User: The RQC P-site tRNA stabilizing factor from Erysipelotrichaceae presents a site that mixes greasy side chains with charged ones. What problem does that pose for a minibinder?
The target: MRLDKYLKTARILKRREAAKELALQGRITVNGRRAKPGTEVETGDMLVLEFGNRRLTVRILDVKKQVSKAAAALLFEVVEETRIENRRTPGDEGDSGENS
The starting binder: SSEEEEEEAAFEALLREMSRVADRMERLAERFKREGVSEEEMERRLERGFRREFRRLARKYPAEFHPEIYLALRNMHEVMKFFQ

Modelled complex:
């Protein structure tokens, strides 16, 4: 299944266009490789999404063409959610210990 | 079988309730965001609401509440928070 379709079907993203934009910005990897909107995904694949200052890692448990909202939550497993530091200078904004 | 159909229907009813919970939690998160609640305080309030809804559903559907249901609820909650 296309990555952008999967993200919408699994309800990880609300709109397919948002999934396409995120992938084109280089913010999605599939199994450690930068992915395109049309990248094929399957059961067992590891997806990493970056949005704002956050990173979400999910594992694909199942690939289905159409599911209800609640059933969509059964298509993946959240492996990790972390906060990414600001992309400017490490420890820059709002942190006095930036040289540490 | 008729037993299988009844179990499937009850499970689907639970899934519909979970969707309603997800909608309520999303509206709650949007409200906290508009009120300017800090990210840390918003996360604490959302977690409390999630646990309240989880316990309510577990009591209402004790036979249908398998471990995968908790994981699904947690997944919905984590994805909702990710985009806040």

Reply: It must cover nonpolar surface without stranding charges or hydrogen-bonding groups away from water. All structures and outcomes here are a model's predictions, and none has been measured. The starting binder has no reliable placement on the target.

User: Round one is p.Leu15Lys, in the binder's first helix, with no dependable contacts to go on. What happens?

Reply: The variant is expected to be a weaker binder, so the start remains the running best. Neither docks convincingly, which leaves the cause uncertain.

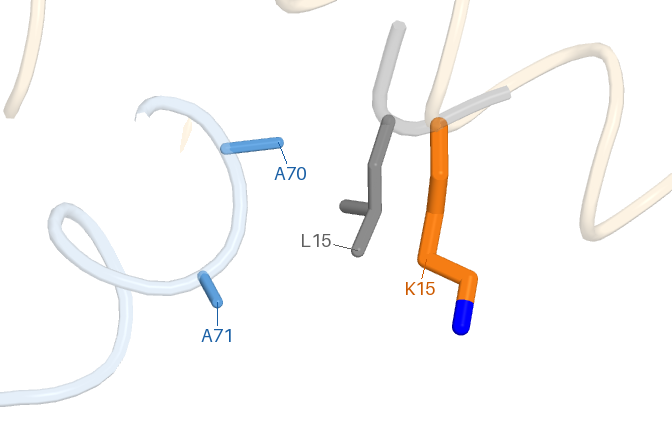
Close-up of p.Leu15Lys near target Ala70 and Ala71, with the old side chain gray, the new one orange and target residues blue. The close-ups each come from a single predicted structure, whose polar contacts are dashed; a bond that most other predictions lack is treated as absent in the text.

User: And p.Glu26Asp, shortening an acid on that helix with no known partner yet?

Reply: This is expected to reduce affinity and is dropped. The placement is still unreliable, so no contact explains it.

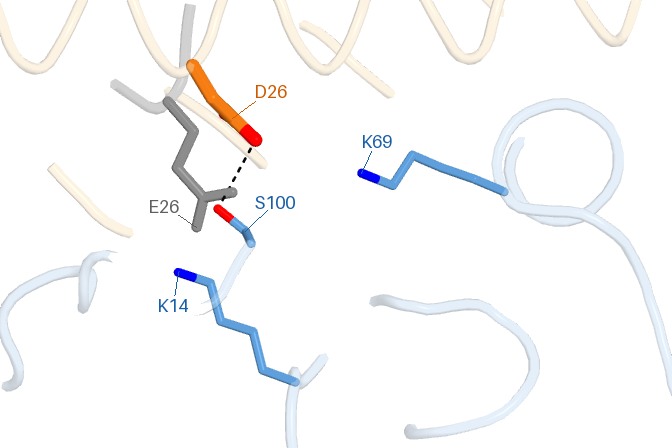
The p.Glu26Asp site with target Lys14, Lys69 and Ser100.

User: What about p.Ala22Leu, also in the first helix and without an established contact?

Reply: The modelled interface improves, making this the running best. A credible pose appears, with Leu22 against target Lys69. The larger side chain probably reaches the lysine's hydrocarbon stem where alanine cannot.

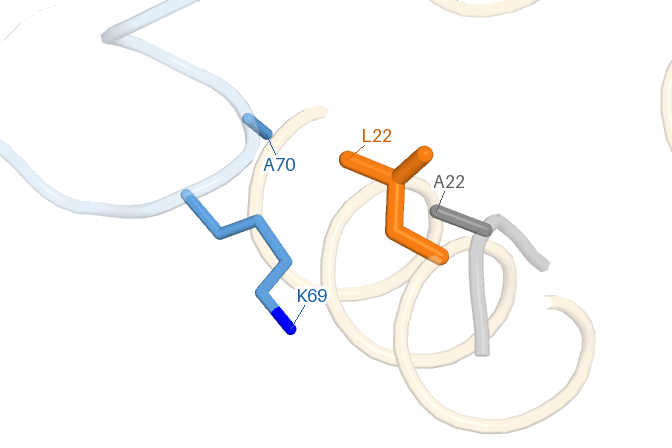
Mutation p.Ala22Leu beside target Lys69 and Ala70.

User: Binder Glu26 now forms a salt bridge with target Lys69. What does p.Glu26Lys do?

Reply: The modelled interface deteriorates sharply, and the mutation is rejected. No trustworthy pose remains, plausibly because repulsion replaces attraction.

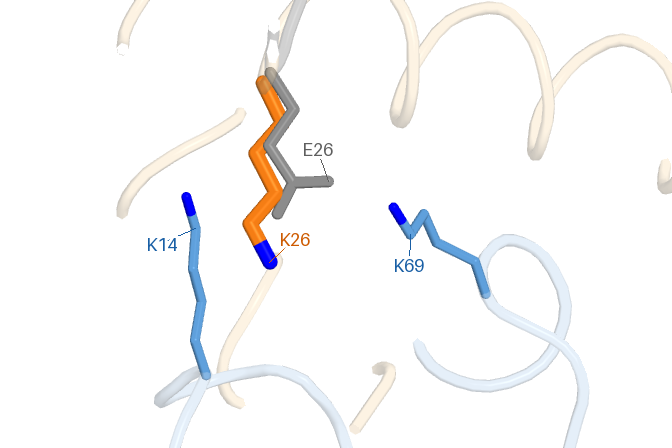
Mutation p.Glu26Lys overlaid on the earlier pose, with target Lys14 and Lys69.

User: How does p.Leu22Met fare, given that the leucine rests on target Lys69?

Reply: A weaker binder is expected, so leucine stays. The docking becomes uncertain; flexible methionine may hold the lysine less firmly than branched leucine.

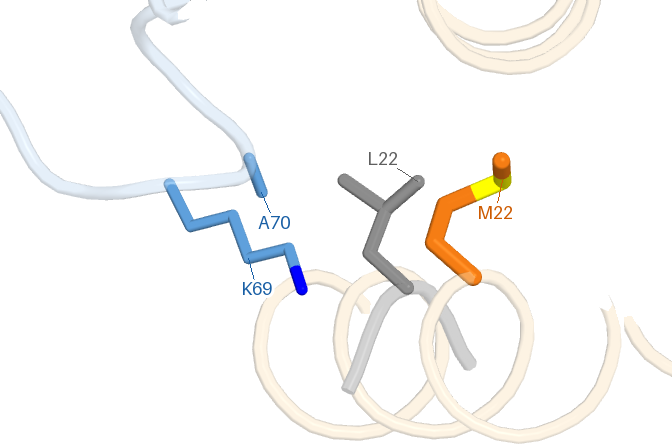
Mutation p.Leu22Met near target Lys69 and Ala70.

User: And p.Glu26His, at the salt bridge to target Lys69?

Reply: It is expected to reduce affinity greatly, and the pose dissolves. Mostly neutral histidine cannot supply the negative charge. With aspartate also faring worse, both charge and reach seem to matter, and Glu26 stays.

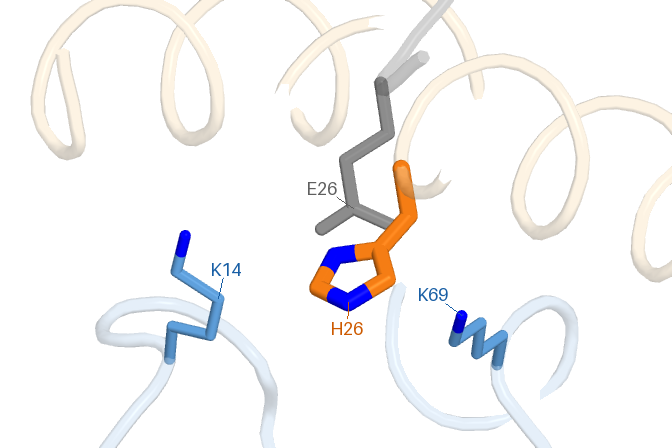
Mutation p.Glu26His with target Lys14 and Lys69.

User: Next is p.Arg48Glu, in the second helix, where the arginine has no lasting target contact.

Reply: The modelled interface improves greatly, giving a new running best. Glu48 has no lasting contact either, but binder Glu68 and Leu71 now lean on target Leu74, and binder Lys81 hydrogen-bonds to target Arg54's backbone. Packing of binder Ala72 on target Ala73 and binder Asn75 on target Val78 is lost. The effect seems indirect, perhaps through a more negative binder facing a basic site.

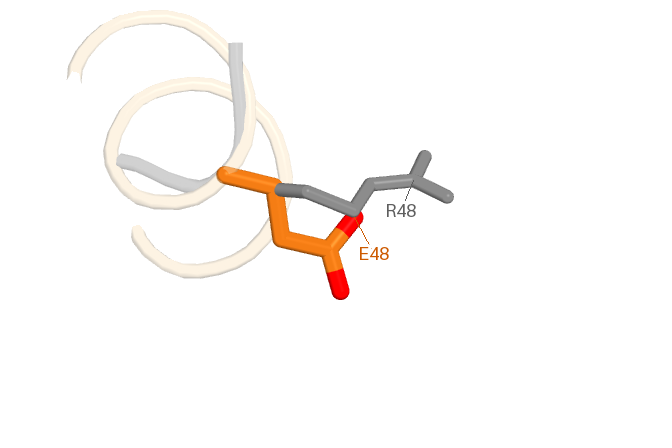
Mutation p.Arg48Glu, with the old binder overlaid on the new pose and no target residue close enough to draw.

User: What of p.Glu68Leu/p.Asn75Ala/p.Phe82Asp, in the third helix? Glu68 touches target Leu74. Asn75 hydrogen-bonds to the backbone of target Ala73, Phe76 and Val78. Phe82 covers target Leu49 to Phe51 and Arg54 to Leu56.

Reply: This is expected to be a much weaker binder and is discarded. It no longer docks reliably. Losing backbone hydrogen bonds or putting a charge on a greasy patch could each be costly, but the mutations cannot be separated.

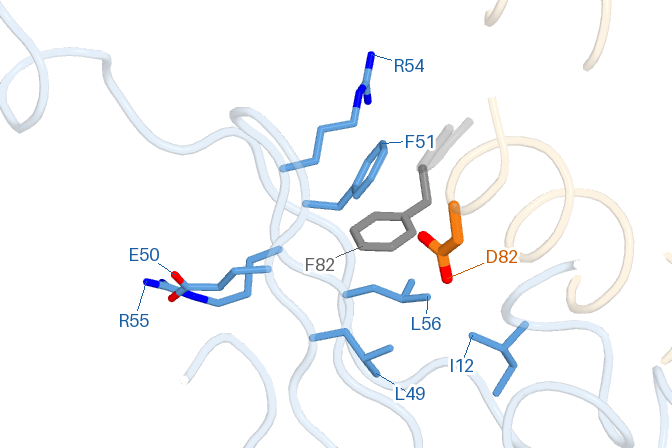
Mutation p.Phe82Asp overlaid on the earlier pose, with target Ile12, Leu49, Phe51, Arg54 and Leu56.

User: And p.Phe82Val alone, at that same broad contact?

Reply: It is expected to enhance affinity and joins the running best. Val82 touches target Arg54, Leu56 and Glu81. Despite the smaller footprint, a compact nonpolar group may let the helix settle more comfortably.

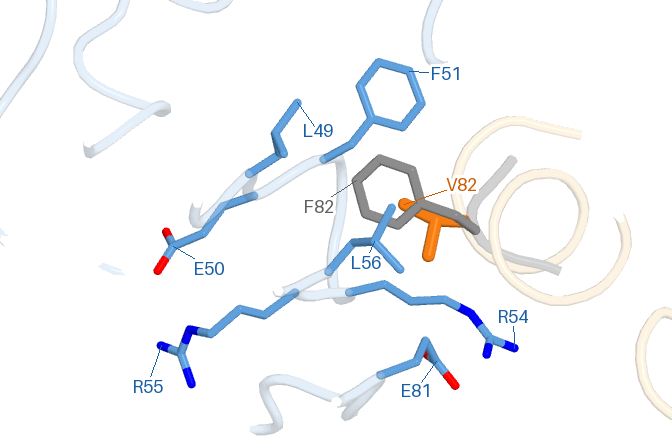
Mutation p.Phe82Val among target Leu49, Phe51, Arg54, Leu56 and Glu81.

User: Binder Glu43, in the second helix, pairs with target Arg54 and Arg83. What follows from p.Glu43Asp?

Reply: The modelled interface holds about level, and the running best stands. Asp43 bridges only to Arg54, which apparently suffices.

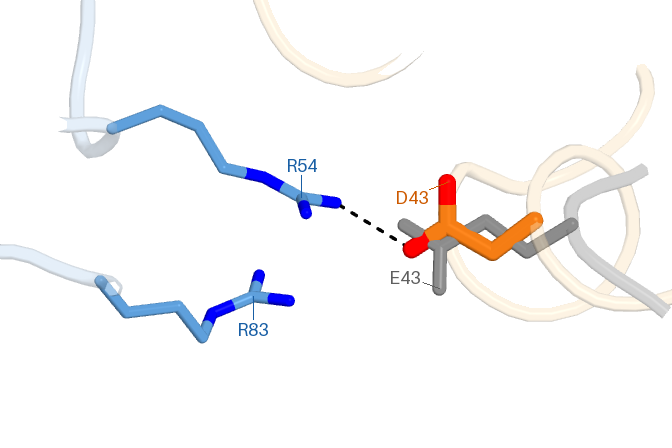
Mutation p.Glu43Asp with target Arg54 and Arg83.

User: What about p.Phe83His, where the third helix's ring nestles against target Ile12, Leu13, Leu49 and Phe51?

Reply: The modelled interface deteriorates, so phenylalanine stays. His83 keeps Phe51 and hydrogen-bonds to Ile12's backbone, but leaves both leucines. The binder gains packing around target Ala70, Ala71 and Leu74 while its Asp23 packing and Glu26 salt bridge with target Lys69 disappear. A polar ring probably suits this greasy pocket poorly.

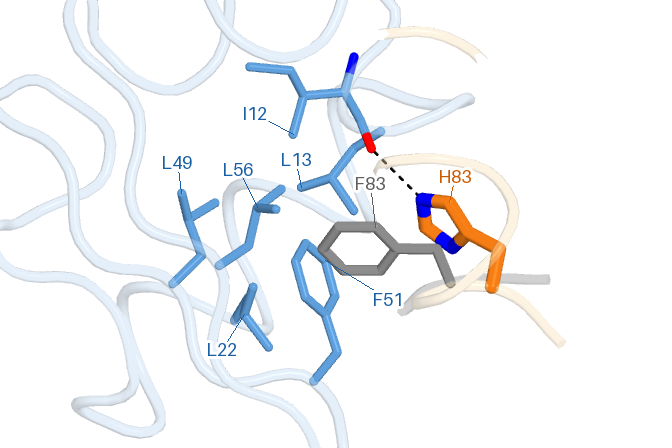
Mutation p.Phe83His among target Ile12, Leu13, Leu49 and Phe51.

User: Binder Arg74, in the third helix, lies against target Val78 and hydrogen-bonds to its backbone. How does p.Arg74His do?

Reply: A far weaker binder is expected, and it is set aside. The pose becomes unreliable; in this sequence, shorter histidine may not hold that contact.

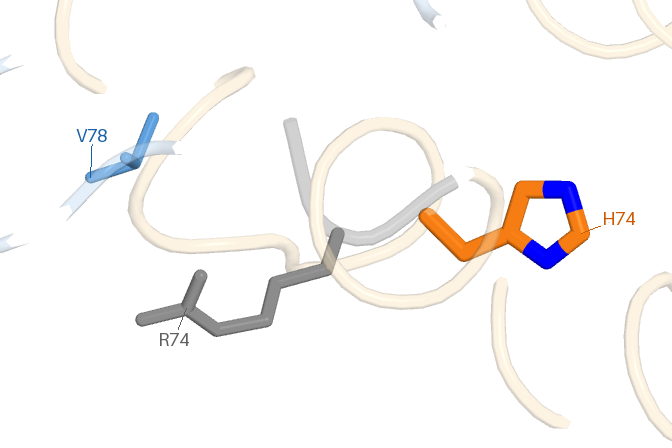
Mutation p.Arg74His overlaid on the earlier pose, with target Val78.

User: And p.Ala72Pro, where the alanine touches target Leu74?

Reply: The modelled interface deteriorates severely, so alanine stays. No convincing pose survives. Proline lacks the backbone hydrogen a helix needs and probably distorts the third helix.

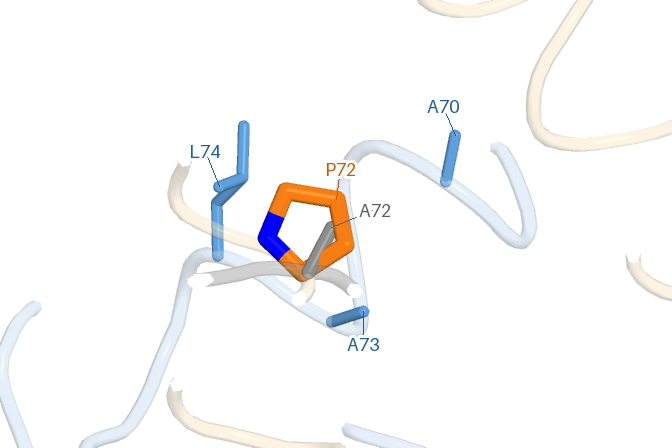
Mutation p.Ala72Pro overlaid on the earlier pose, with target Ala70, Ala73 and Leu74.

User: Now p.Glu43Asp/p.Arg74His/p.Glu78Lys. Glu43 pairs with target Arg54 and Arg83, Arg74 holds target Val78, and Glu78 touches Val78 while sitting near target Glu81.

Reply: Together they are expected to enhance affinity, and all enter the running best. Asp43 bridges to both arginines, His74 keeps the backbone hydrogen bond, and Lys78 rests on Val78 and Glu81. Relieving acid-to-acid repulsion may help, but p.Glu78Lys is never tested alone. Histidine's earlier cost evidently depends on the surrounding sequence.

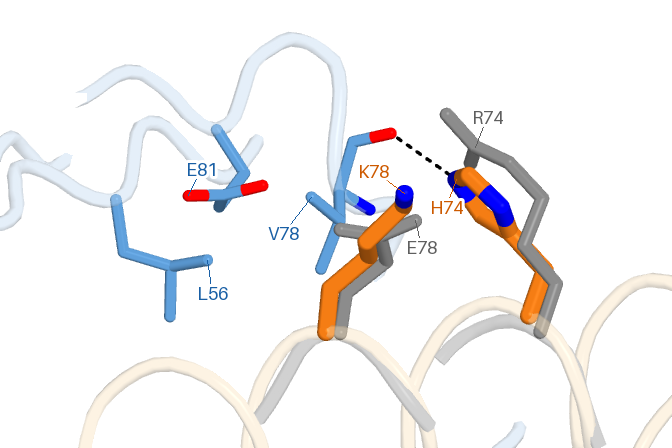
Mutations p.Glu78Lys and p.Arg74His with target Leu56, Val78 and Glu81.

User: What about p.Arg20Ala/p.Asp23Thr/p.Asp43Glu? In the first helix, Arg20 has no stable partner and Asp23 forms a salt bridge with target Lys69. Asp43 pairs with target Arg54 and Arg83.

Reply: The set is expected to reduce affinity substantially and is not kept. Ala20 has no partner, Thr23 only grazes Lys69, and Glu43 only grazes Arg54. Salt bridges from binder Glu26 and Glu30 to target Lys69 and Lys14 also vanish. That combined loss may be the cause, though no single mutation can be blamed.

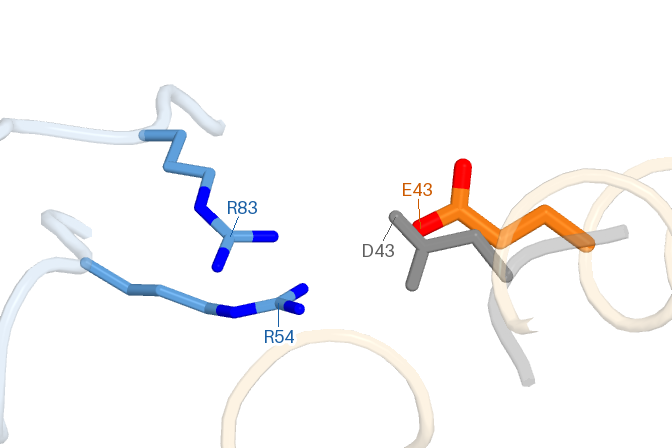
Mutation p.Asp43Glu with target Arg54 and Arg83.

User: And p.Glu68Ala, trimming a side chain that leans on target Leu74?

Reply: Predicted affinity is essentially unchanged, and Glu68 stays. Ala68 scarcely reaches Leu74, and binder Ala72 loses it, suggesting these contacts contribute little.

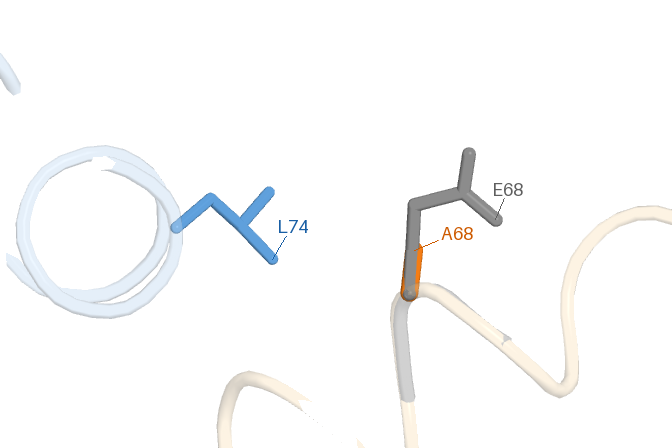
Mutation p.Glu68Ala beside target Leu74.

User: What does p.Asp23Thr do by itself, at the salt bridge to target Lys69?

Reply: The modelled interface is about as good, so the running best stands. Thr23 hydrogen-bonds to Lys69, apparently an adequate substitute. This mutation alone cannot explain the earlier triple's decline.

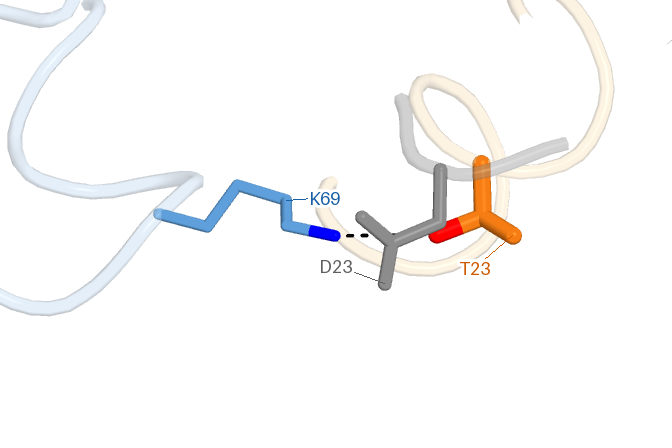
Mutation p.Asp23Thr beside target Lys69.

User: And p.Arg20Val, where the arginine has no regular target partner?

Reply: Expected affinity hardly moves, and it is not adopted. Val20 makes no persistent contact either, consistent with a position outside the interface.

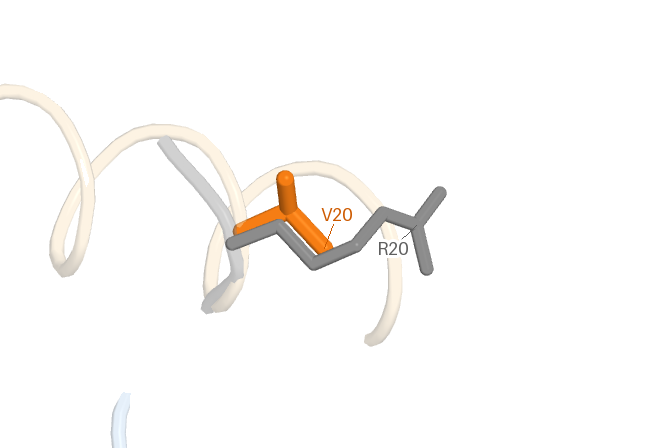
Mutation p.Arg20Val, with no target residue close enough to draw.

User: Which design comes out best, and what does this target want?

Reply: The best carries p.Ala22Leu/p.Glu43Asp/p.Arg48Glu/p.Arg74His/p.Glu78Lys/p.Phe82Val. It docks confidently in the model and is expected to be a much stronger binder than the start.
Its sequence: SSEEEEEEAAFEALLREMSRVLDRMERLAERFKREGVSEEEMDRRLEEGFRREFRRLARKYPAEFHPEIYLALHNMHKVMKVFQ

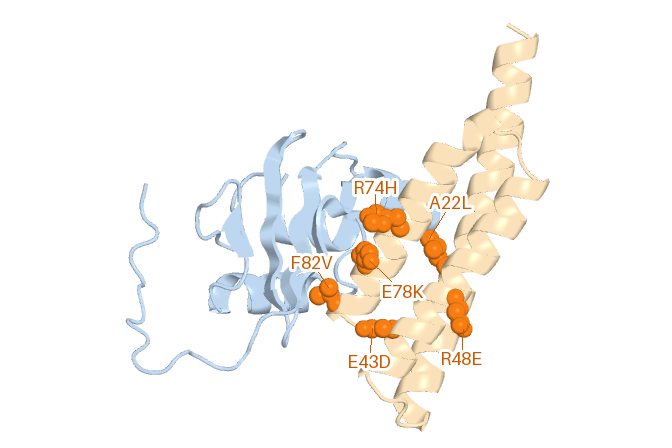
The final complex, with the target pale blue, the binder pale orange and side chains that differ from the start as orange spheres.

The predictions favor acids facing the target's basic residues: binder Glu26 at Lys69, Glu30 at Lys14, and Glu39 and Asp43 at Arg54 and Arg83. Away from the contacts, they prefer glutamate to arginine at binder position 48.

They favor nonpolar packing from binder Leu22 on target Lys69, compact Val82 by target Leu56, and Phe83 in the target's Ile12, Leu13, Leu49 and Phe51 pocket. Binder Asn75 and His74 hydrogen-bond to the target backbone around Val78, though histidine is favored only alongside Asp43 and Lys78. Binder positions 20, 23 and 68 tolerate the single replacements tried.

In the binder, the predictions argue against shortening, neutralizing or reversing the acid at 26, methionine at 22, a polar ring at 83, proline in the third helix, and giving up several salt bridges at once.